The target is a YolD-like family protein from Paenibacillus, possibly a single domain of it. Its binding site lies mostly along strands, where exposed backbone runs between hydrophobic and charged side chains, with adjoining loops completing the surface.

Target sequence: MTNMLRSQIEYWFNSKTLLTIKILNAKGKEESLHGRIISYEPESNNILFYEDDFKRVDNILLSEILNVETS

The binder is an antibody Fv, with this starting sequence: VH: EVQLVESGGGLVQPGGSLRLSCAASGFSINDVFLHWVRQAPGKGLEWVSAIITIIDITYYADSVKGRFTISRDNSKNTLYLQMNSLRAEDTAVYYCARQKAFRAPGSPNSFVWGQGTLVTVSS VL: DIQMTQSPSSLSASVGDRVTITCQASQDIGYYLNWYQQKPGKAPKLLIYDADNLQTGVPSRFSGSGSGTDFTFTISSLQPEDIATYYCQQYLSLPLTFGQGTKVEIK

The two are predicted to dock like this:
């Protein structure tokens, strides 16, 4: 199951694709993040996601991802 | 143990220059978010500058843009702040701080601070 | 820029008292808020992260609550070693911004 997501994540990381990632956040609420993947750690299922609008870097576990859209 | 140690502070005249250093140990600066934050005597905390080291993007407060430059030397695991055209209002204790990525839950060290170095800008 | 307004600017309380400090953000910051303790001559020390999470090694008398724009920091039973200035700080976006601080003293 996660192998297809991992392959897609790796592609978006390498291509620097602008994404909208919907996650279930630490407080149990849905949160949408808009940015680009700047680091991918396959062994920990972890990405770093840069949101230019906020000038911030998010740590996202693949298990937190509810949906990803290109935009 | 994660540590940050600032150095390079001192007395300087208005219009002068000074370079601050922040030596990091216990972690690599290559993959973190690093900040300079200052505190004028008897005043609150003011963010100055940041670098996202993995993508080498820098940010500055409006009050220091064009005068201050944040940089790093990966081989020395050290962050720098080059301060030019110094003014009396730049007088402060300067802290460096390491921030892990946002949403790194459960980390007891998500923001780690050095002990600061004093910069005094006075005639 | 996100402005952080902290209240009160100072307070005086007795050992054992419950102390409450509030922080208001100029826009919705979700839960992206830290609370720091700073003693004279020392760097800020992180006490509470993500609005309500206690940092490891911090005594359980410290707590935080709130989300969005309104946040509260509480010391359930003030101790002599809690004399310090306390700051809130948002980290939703750069620039990082801090409340002006609350100086806590013992009567």
């Amino acid at each position: 199951m996660t192998n297809m997501l991992r392959s897609q994540i790796e592609y978006w990381f390498n291509s620097k694709t602008l994404l909208t990632i919907k996650i279930l956040n630490a407080k149990g609420k849905e949160e949408s993040l808009h940015g680009r993947i700047i680091s991918y750690e396959p062994e920990s299922n972890n990405i770093l996601f840069y949101e230019d609008d906020f000038k911030r870097v998010d740590n996202i576990l693949l298990s937190e991802i509810l949906n990803v859209e290109t935009s | 143990e994660v540590q940050l140690v600032e150095s390079g502070g001192g007395l300087v005249q208005p219009g002068g220059s000074l370079r601050l250093s922040c030596a990091a140990s216990g972690f690599s600066i290559n993959d973190v978010f690093l900040h300079w934050v200052r505190q004028a005597p008897g005043k609150g905390l003011e963010w100055v500058s940041a670098i996202i080291t993995i993508i080498d993007i820098t940010y500055y407060a409006d009050s220091v843009k064009g005068r201050f430059t944040i940089s790093r030397d990966n081989s020395k695991n050290t962050l720098y702040l080059q301060m030019n055209s110094l003014r009396a209002e730049d007088t402060a204790v300067y802290y460096c701080a390491r921030q892990k990525a946002f949403r790194a839950p459960g980390s007891p060290n998500s923001f780690v601070w050095g002990q600061g170095t004093l910069v005094t800008v006075s005639s | 820029d996100i402005q952080m307004t902290q209240s009160p600017s100072s307070l005086s309380a007795s050992v054992g008292d419950r102390v409450t400090i509030t922080c208001q953000a100029s826009q919705d910051i979700g839960y992206y808020l830290n609370w720091y303790q700073q003693k004279p001559g020392k760097a800020p020390k992180l006490l509470i992260y993500d609005a309500d999470n206690l940092q490891t090694g911090v005594p359980s008398r410290f707590s935080g609550s709130g989300s969005g724009t309104d946040f509260t920091f509480t010391i359930s039973s003030l101790q002599p070693e809690d004399i310090a200035t306390y700051y809130c700080q948002q980290y939703l976006s750069l620039p990082l911004t801090f409340g002006q601080g609350t100086k806590v003293e013992i009567k």

Numbering is sequential along each chain. Binder residues are labelled heavy or light, and all others belong to the target. The structures and binding effects are computed, and only experiments could confirm them. Each variant is made from, and compared with, the best design so far, called the baseline.

Here heavy Ile54→Val, Ile55→Phe and Arg103→Trp, with light Tyr31→Val, lower predicted binding sharply. In the baseline, heavy Ile55 rests against target Ile38 and Tyr50, and light Tyr31 against Asn25 and Lys27, while the other edited residues only graze the surface. The variant cannot be placed reliably on the target, so its contacts are unknown and no single edit can be blamed.

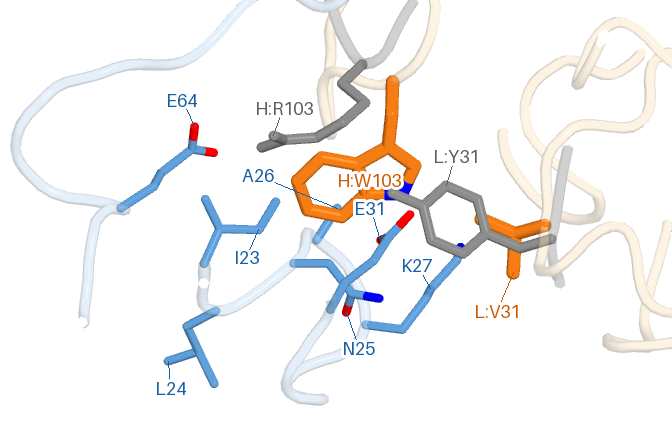
Heavy Arg103→Trp and light Tyr31→Val, laid onto the earlier pose near target Ile23, Asn25, Lys27 and Glu64, with old side chains gray, new ones orange and target residues blue. The close-ups each come from a single predicted structure, whose polar contacts are dashed; the text follows the consensus of the predictions, so the two can differ.

Following light Tyr31→His, the binder is expected to hold the target about as tightly as the baseline. The smaller ring keeps the contact with Lys27 but gives up Asn25, which suggests that touching Asn25 matters little. Tyrosine stays.

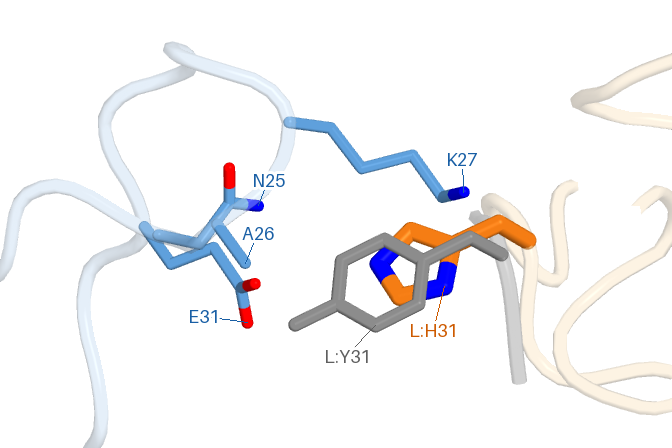
Light Tyr31→His beside target Asn25 and Lys27.

Against the target, light Ser93→Ala makes for a better predicted binder. Both side chains lie against Phe54, and a methyl group plausibly suits that aromatic ring better than a hydroxyl does. Elsewhere, heavy Ile54 gains contact with Leu48 as heavy Ala101 leaves Val57, so the benefit may not be wholly local. The alanine joins the baseline.

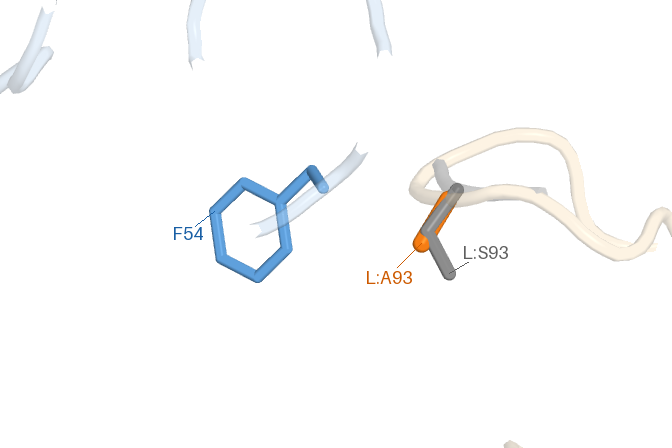
Light Ser93→Ala beside target Phe54.

After light Leu92→His, the computed affinity is higher. Like leucine, histidine touches Phe54 and makes a backbone hydrogen bond with Arg56, but it also forms a further hydrogen bond to that arginine. This may explain the gain, although heavy Phe33 loses contact with Arg56 and heavy Ile54 with Leu48. The histidine is carried forward.

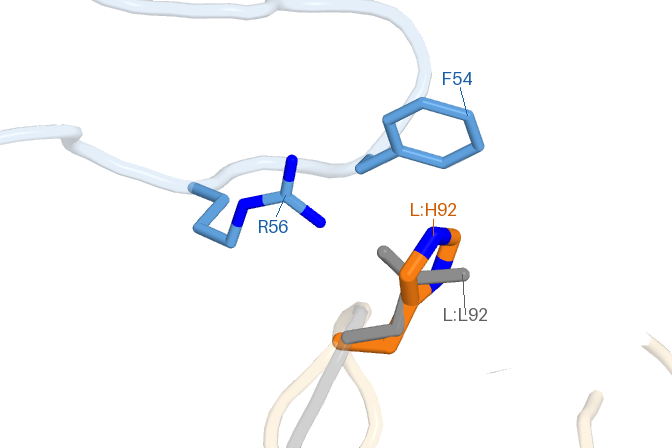
Light Leu92→His with target Phe54 and Arg56.

Here heavy Phe102→Ser, with light Asn53→Asp, Tyr91→His and His92→Leu, keeps predicted binding roughly steady. Heavy position 102 trades packing against Leu48 and Val57 for backbone hydrogen bonds with Val57 and Asn59. Light Asp53 forms a salt bridge with Lys27 and light His91 a backbone hydrogen bond with Arg56, while light position 92 loses its extra bond. Gains and losses may cancel, and the baseline stands.

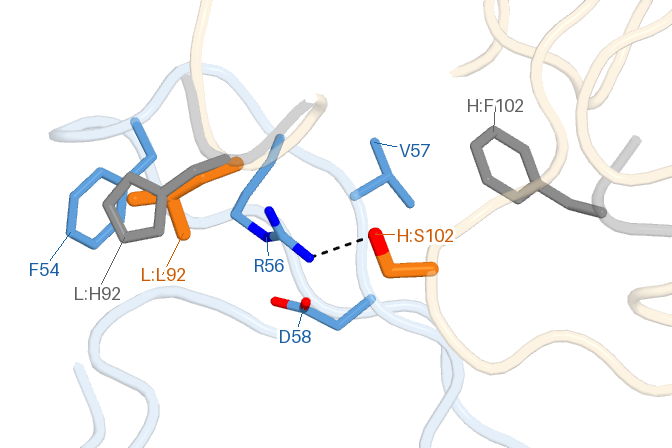
Heavy Phe102→Ser and light His92→Leu near target Phe54, Arg56 and Val57, with the old binder laid onto the new pose.

Following light His92→Tyr, the binder is predicted to bind far less tightly. Tyrosine keeps the Phe54 contact and the backbone bond, but leans on Arg56 where histidine made its extra hydrogen bond. Leucine lacks that bond too and does not suffer so badly, so the larger ring may simply fit poorly. The edit is dropped.

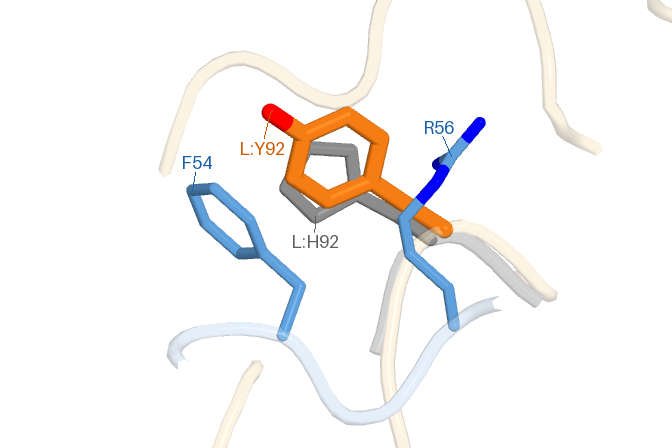
Light His92→Tyr with target Phe54 and Arg56.

Heavy Phe102→Ser and Arg103→Gly, with light Gly30→Asn and Tyr91→Leu, make for a better binder in the model. Heavy Ser102 again bonds to the backbone of Val57 and Asn59, much as neighbouring strands pair, and heavy Ala101 now rests on Asn59. Light Asn30 donates a hydrogen bond to Glu31, where glycine had no steady contact. Heavy Gly103 only brushes Asn59, and light Leu91, like the tyrosine before it, scarcely meets Arg56. The contributions cannot be separated, and all four edits enter the baseline.

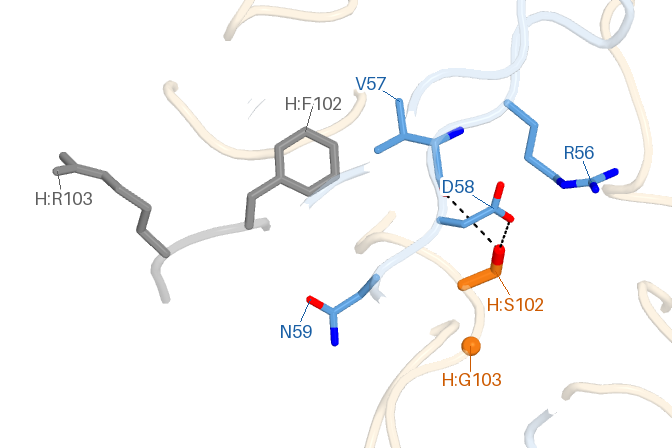
Heavy Phe102→Ser and Arg103→Gly along target Arg56 to Asn59, with the old binder laid onto the new pose.

After heavy Lys100→Leu, the predicted affinity is about the same. Neither side chain makes lasting contact with the target, which is probably why losing the charge matters so little. Lysine stays.

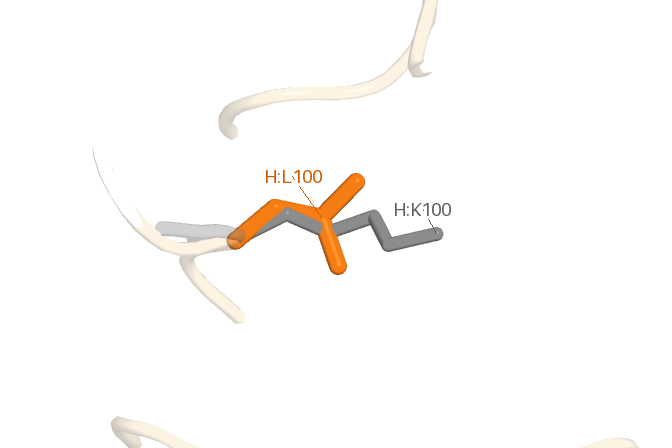
Heavy Lys100→Leu, with no target residue near enough to draw.

Here heavy Ile54→Trp and Tyr59→Trp, with light Tyr32→Gly and Leu91→Glu, lower computed binding greatly. The isoleucine and leucine only skim the target, but both tyrosines are well engaged: heavy Tyr59 hydrogen bonds to Tyr50 and lies against Lys55, while light Tyr32 bonds to Glu31 and lies against Arg56. Replacing them is a plausible cause, though the variant has no dependable pose to check this against. It is set aside.

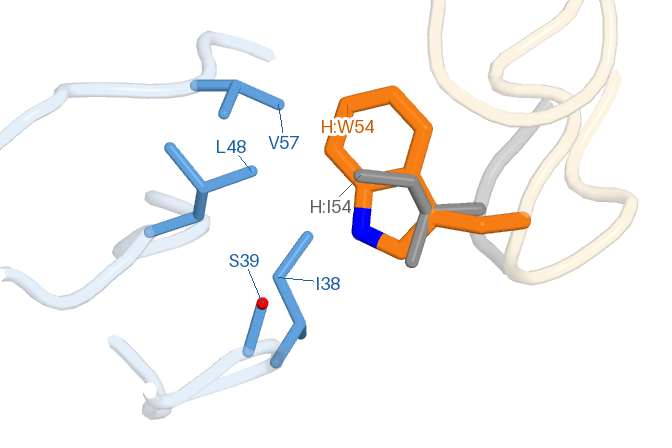
Heavy Ile54→Trp near target Ile38, Ser39, Leu48 and Val57.

Following heavy Asn30→Ser, Ile57→Lys and Lys100→Leu, the binder is expected to bind about as tightly as the baseline. Heavy Lys57 reaches Tyr50, which the shorter isoleucine does not steadily touch, and the other edited positions remain out of contact. The added packing brings no clear gain in this combination, and none of the edits is kept.

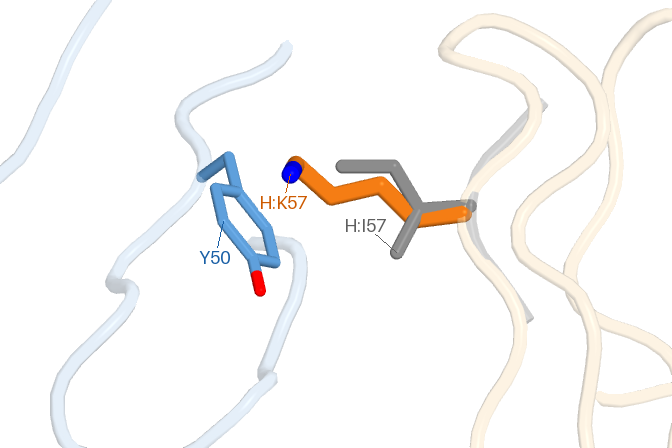
Heavy Ile57→Lys beside target Tyr50.

Heavy Ile55→Pro and Ser102→Gly, with light Tyr32→Leu and Leu91→Arg, make for a far worse predicted binder. The proline loses contact with Ile38 and Tyr50, and the glycine loses the backbone pairing with Val57 and Asn59, perhaps because the loop becomes too flexible. Light Leu32 still meets Arg56 but has no hydroxyl for Glu31, and light Arg91 hardly reaches the target. Light Asn30 also lets go of Glu31, and light Tyr31 of Asn25. The losses are too widespread to assign to one edit, and the baseline stands.

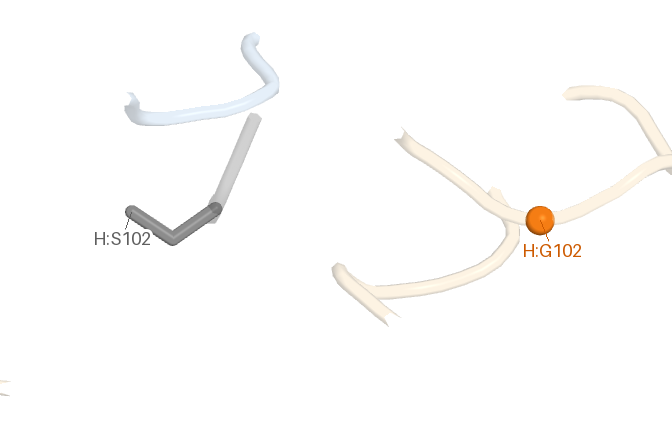
Heavy Ser102→Gly, with the old binder laid onto the new pose and no target residue near enough to draw.

After heavy Ser102→His and Gly103→Arg, with light His92→Leu and Ala93→Ser, the modelled affinity is lower. Heavy His102 preserves the backbone pairing, and heavy Arg103 settles against Asn59. The visible losses are in the light chain: the extra bond to Arg56 goes, a hydroxyl returns beside Phe54, and light Asn30 no longer bonds to Glu31. Any of these may contribute, and the edits are discarded.

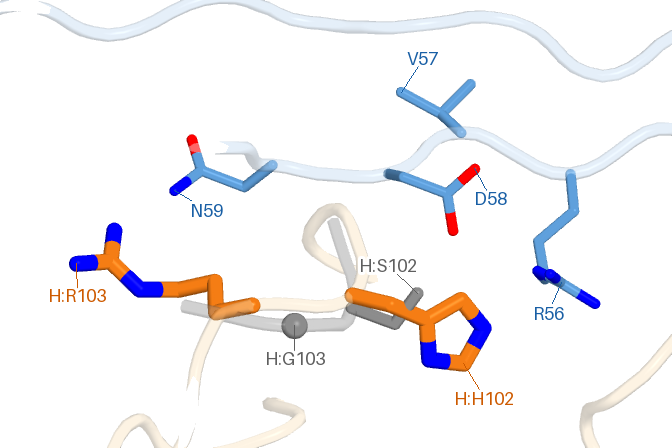
Heavy Ser102→His and Gly103→Arg along target Arg56 to Asn59.

Here light Tyr31→Arg, Asn53→Gln, Leu91→Phe and Leu94→Ile lower predicted binding steeply. Light Arg31 puts a positive charge close to Lys27, while light Asp50 loses its backbone hydrogen bond with that lysine and light Tyr32 its bond with Glu31. Contacts at the other edited positions change little. Charge repulsion is a reasonable inference, though it is not tested alone, and the baseline is retained.

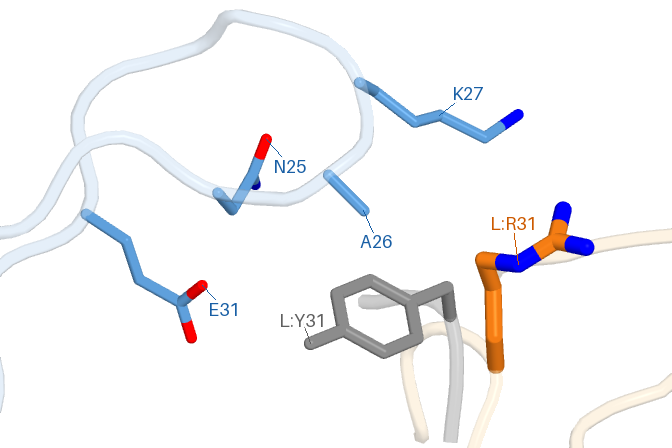
Light Tyr31→Arg near target Asn25, Lys27 and Glu31.

Following heavy Val32→Ser, Ile57→Lys and Gly106→Asn, the binder is predicted to bind more tightly. Only heavy Lys57 makes steady contact, again with Tyr50. That same edit brought no gain with different partners, so the contacts do not fully explain the result. The other two edits might act indirectly through loop shape. All three join the baseline.

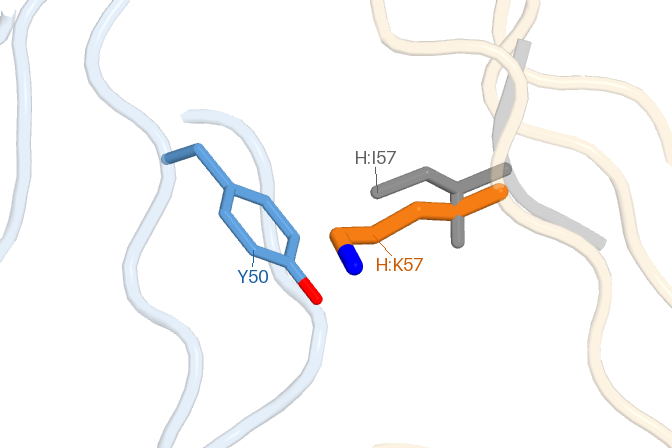
Heavy Ile57→Lys next to target Tyr50.

Heavy Ile55→Leu and Ser102→Gly, with light Asp52→Ile and Leu94→Lys, make for a much worse binder in the model. Heavy Leu55 still covers Ile38 and Tyr50, and light Lys94 keeps the old contacts while adding a hydrogen bond to the backbone of Lys55, itself a positively charged residue. However, heavy Gly102 loses its bond to Val57 and its packing with Arg56, and target Lys27 loses both the salt bridge from light Asp52 and the bond with light Asp50. Weakening these separate anchors probably contributes, and nothing is kept.

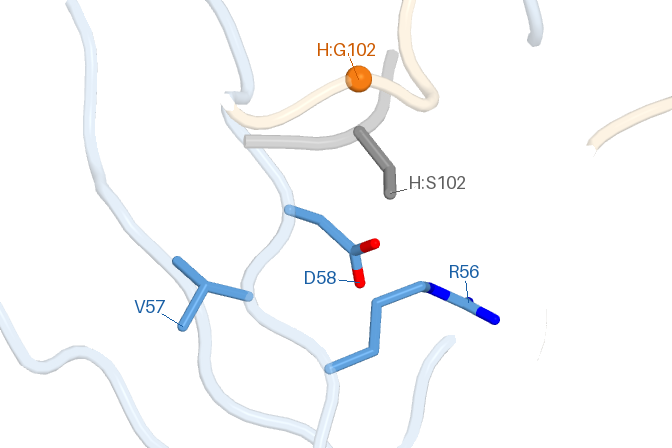
Heavy Ser102→Gly near target Arg56, Val57 and Asp58.

After light Leu94→Trp, the computed affinity is far lower. Tryptophan retains the backbone bond with Phe54 and the packing against Lys55, so the local contacts do not explain the drop. Heavy Ile54 leaves Ile38 and heavy Phe33 meets Val57, hinting that the bulky ring shifts how the binder sits. Leucine stays.

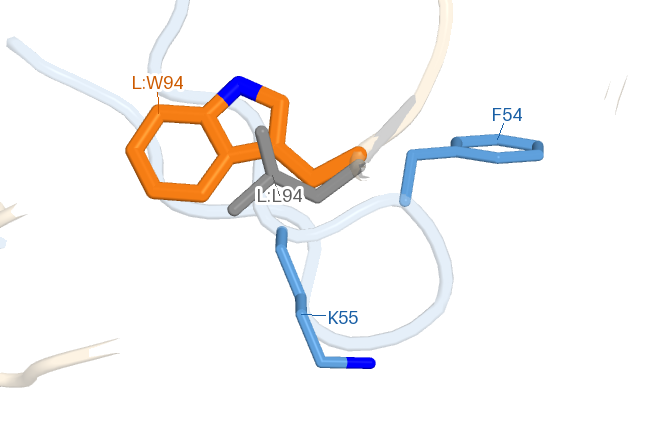
Light Leu94→Trp beside target Phe54 and Lys55.

Here light His92→Leu keeps predicted binding about steady. The extra hydrogen bond to Arg56 disappears, but heavy Ala101 gains packing with Asp58 and light Tyr32 with Glu31, which may compensate. Histidine's earlier advantage therefore seems to depend on the surrounding sequence. The baseline keeps it.

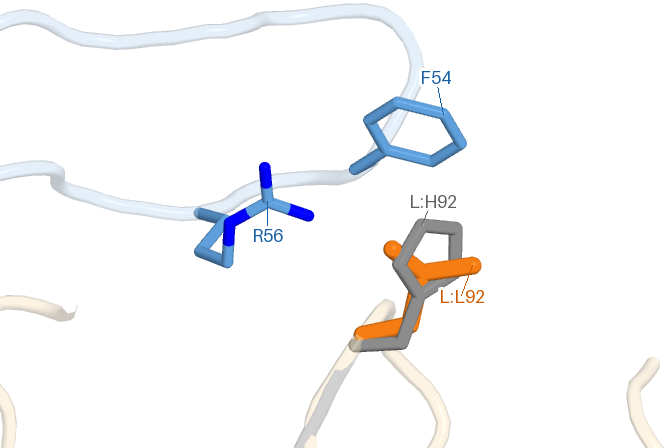
Light His92→Leu with target Phe54 and Arg56.

The best design carries heavy Val32→Ser, Ile57→Lys, Phe102→Ser, Arg103→Gly and Gly106→Asn, with light Gly30→Asn, Tyr91→Leu, Leu92→His and Ser93→Ala. It is predicted to bind far better than the starting design, and its interface is modelled with confidence.

Final sequence: VH: EVQLVESGGGLVQPGGSLRLSCAASGFSINDSFLHWVRQAPGKGLEWVSAIITIIDKTYYADSVKGRFTISRDNSKNTLYLQMNSLRAEDTAVYYCARQKASGAPNSPNSFVWGQGTLVTVSS VL: DIQMTQSPSSLSASVGDRVTITCQASQDINYYLNWYQQKPGKAPKLLIYDADNLQTGVPSRFSGSGSGTDFTFTISSLQPEDIATYYCQQLHALPLTFGQGTKVEIK

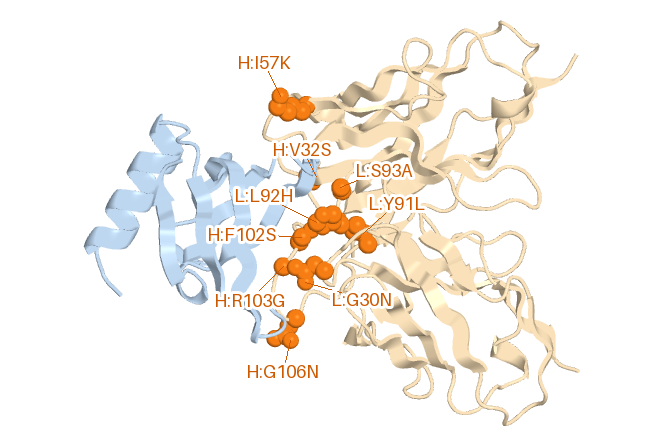
The whole final complex, with the target pale blue, the binder pale orange and side chains that differ from the start as orange spheres.

The predictions favor a binder that pairs with the target's exposed backbone, through heavy Ser102 at Val57 and Asn59 and through light Leu94 at Phe54. Around the ring of Phe54 they favor modest side chains: alanine at light 93, and histidine or, in some settings, leucine at light 92. Heavy Ile52, Ile54 and Ile55 supply hydrophobic cover for the patch of Ile38, Tyr50 and Val57, with heavy Lys57 and Tyr59 also engaging Tyr50. The charged side of the site takes complementary partners, namely hydrogen bond donors at light 30 and 32 for Glu31, and an aromatic ring at light 31 and an acid at light 52 for Lys27.

The clearest things to avoid, each tested alone, are the large rings of tyrosine at light 92 and tryptophan at light 94. Less certainly, because the edits come in groups, the predictions disfavor glycine at heavy 102, proline at heavy 55, a positive charge at light 31, and the loss of light Tyr32, light Asp52 or heavy Tyr59.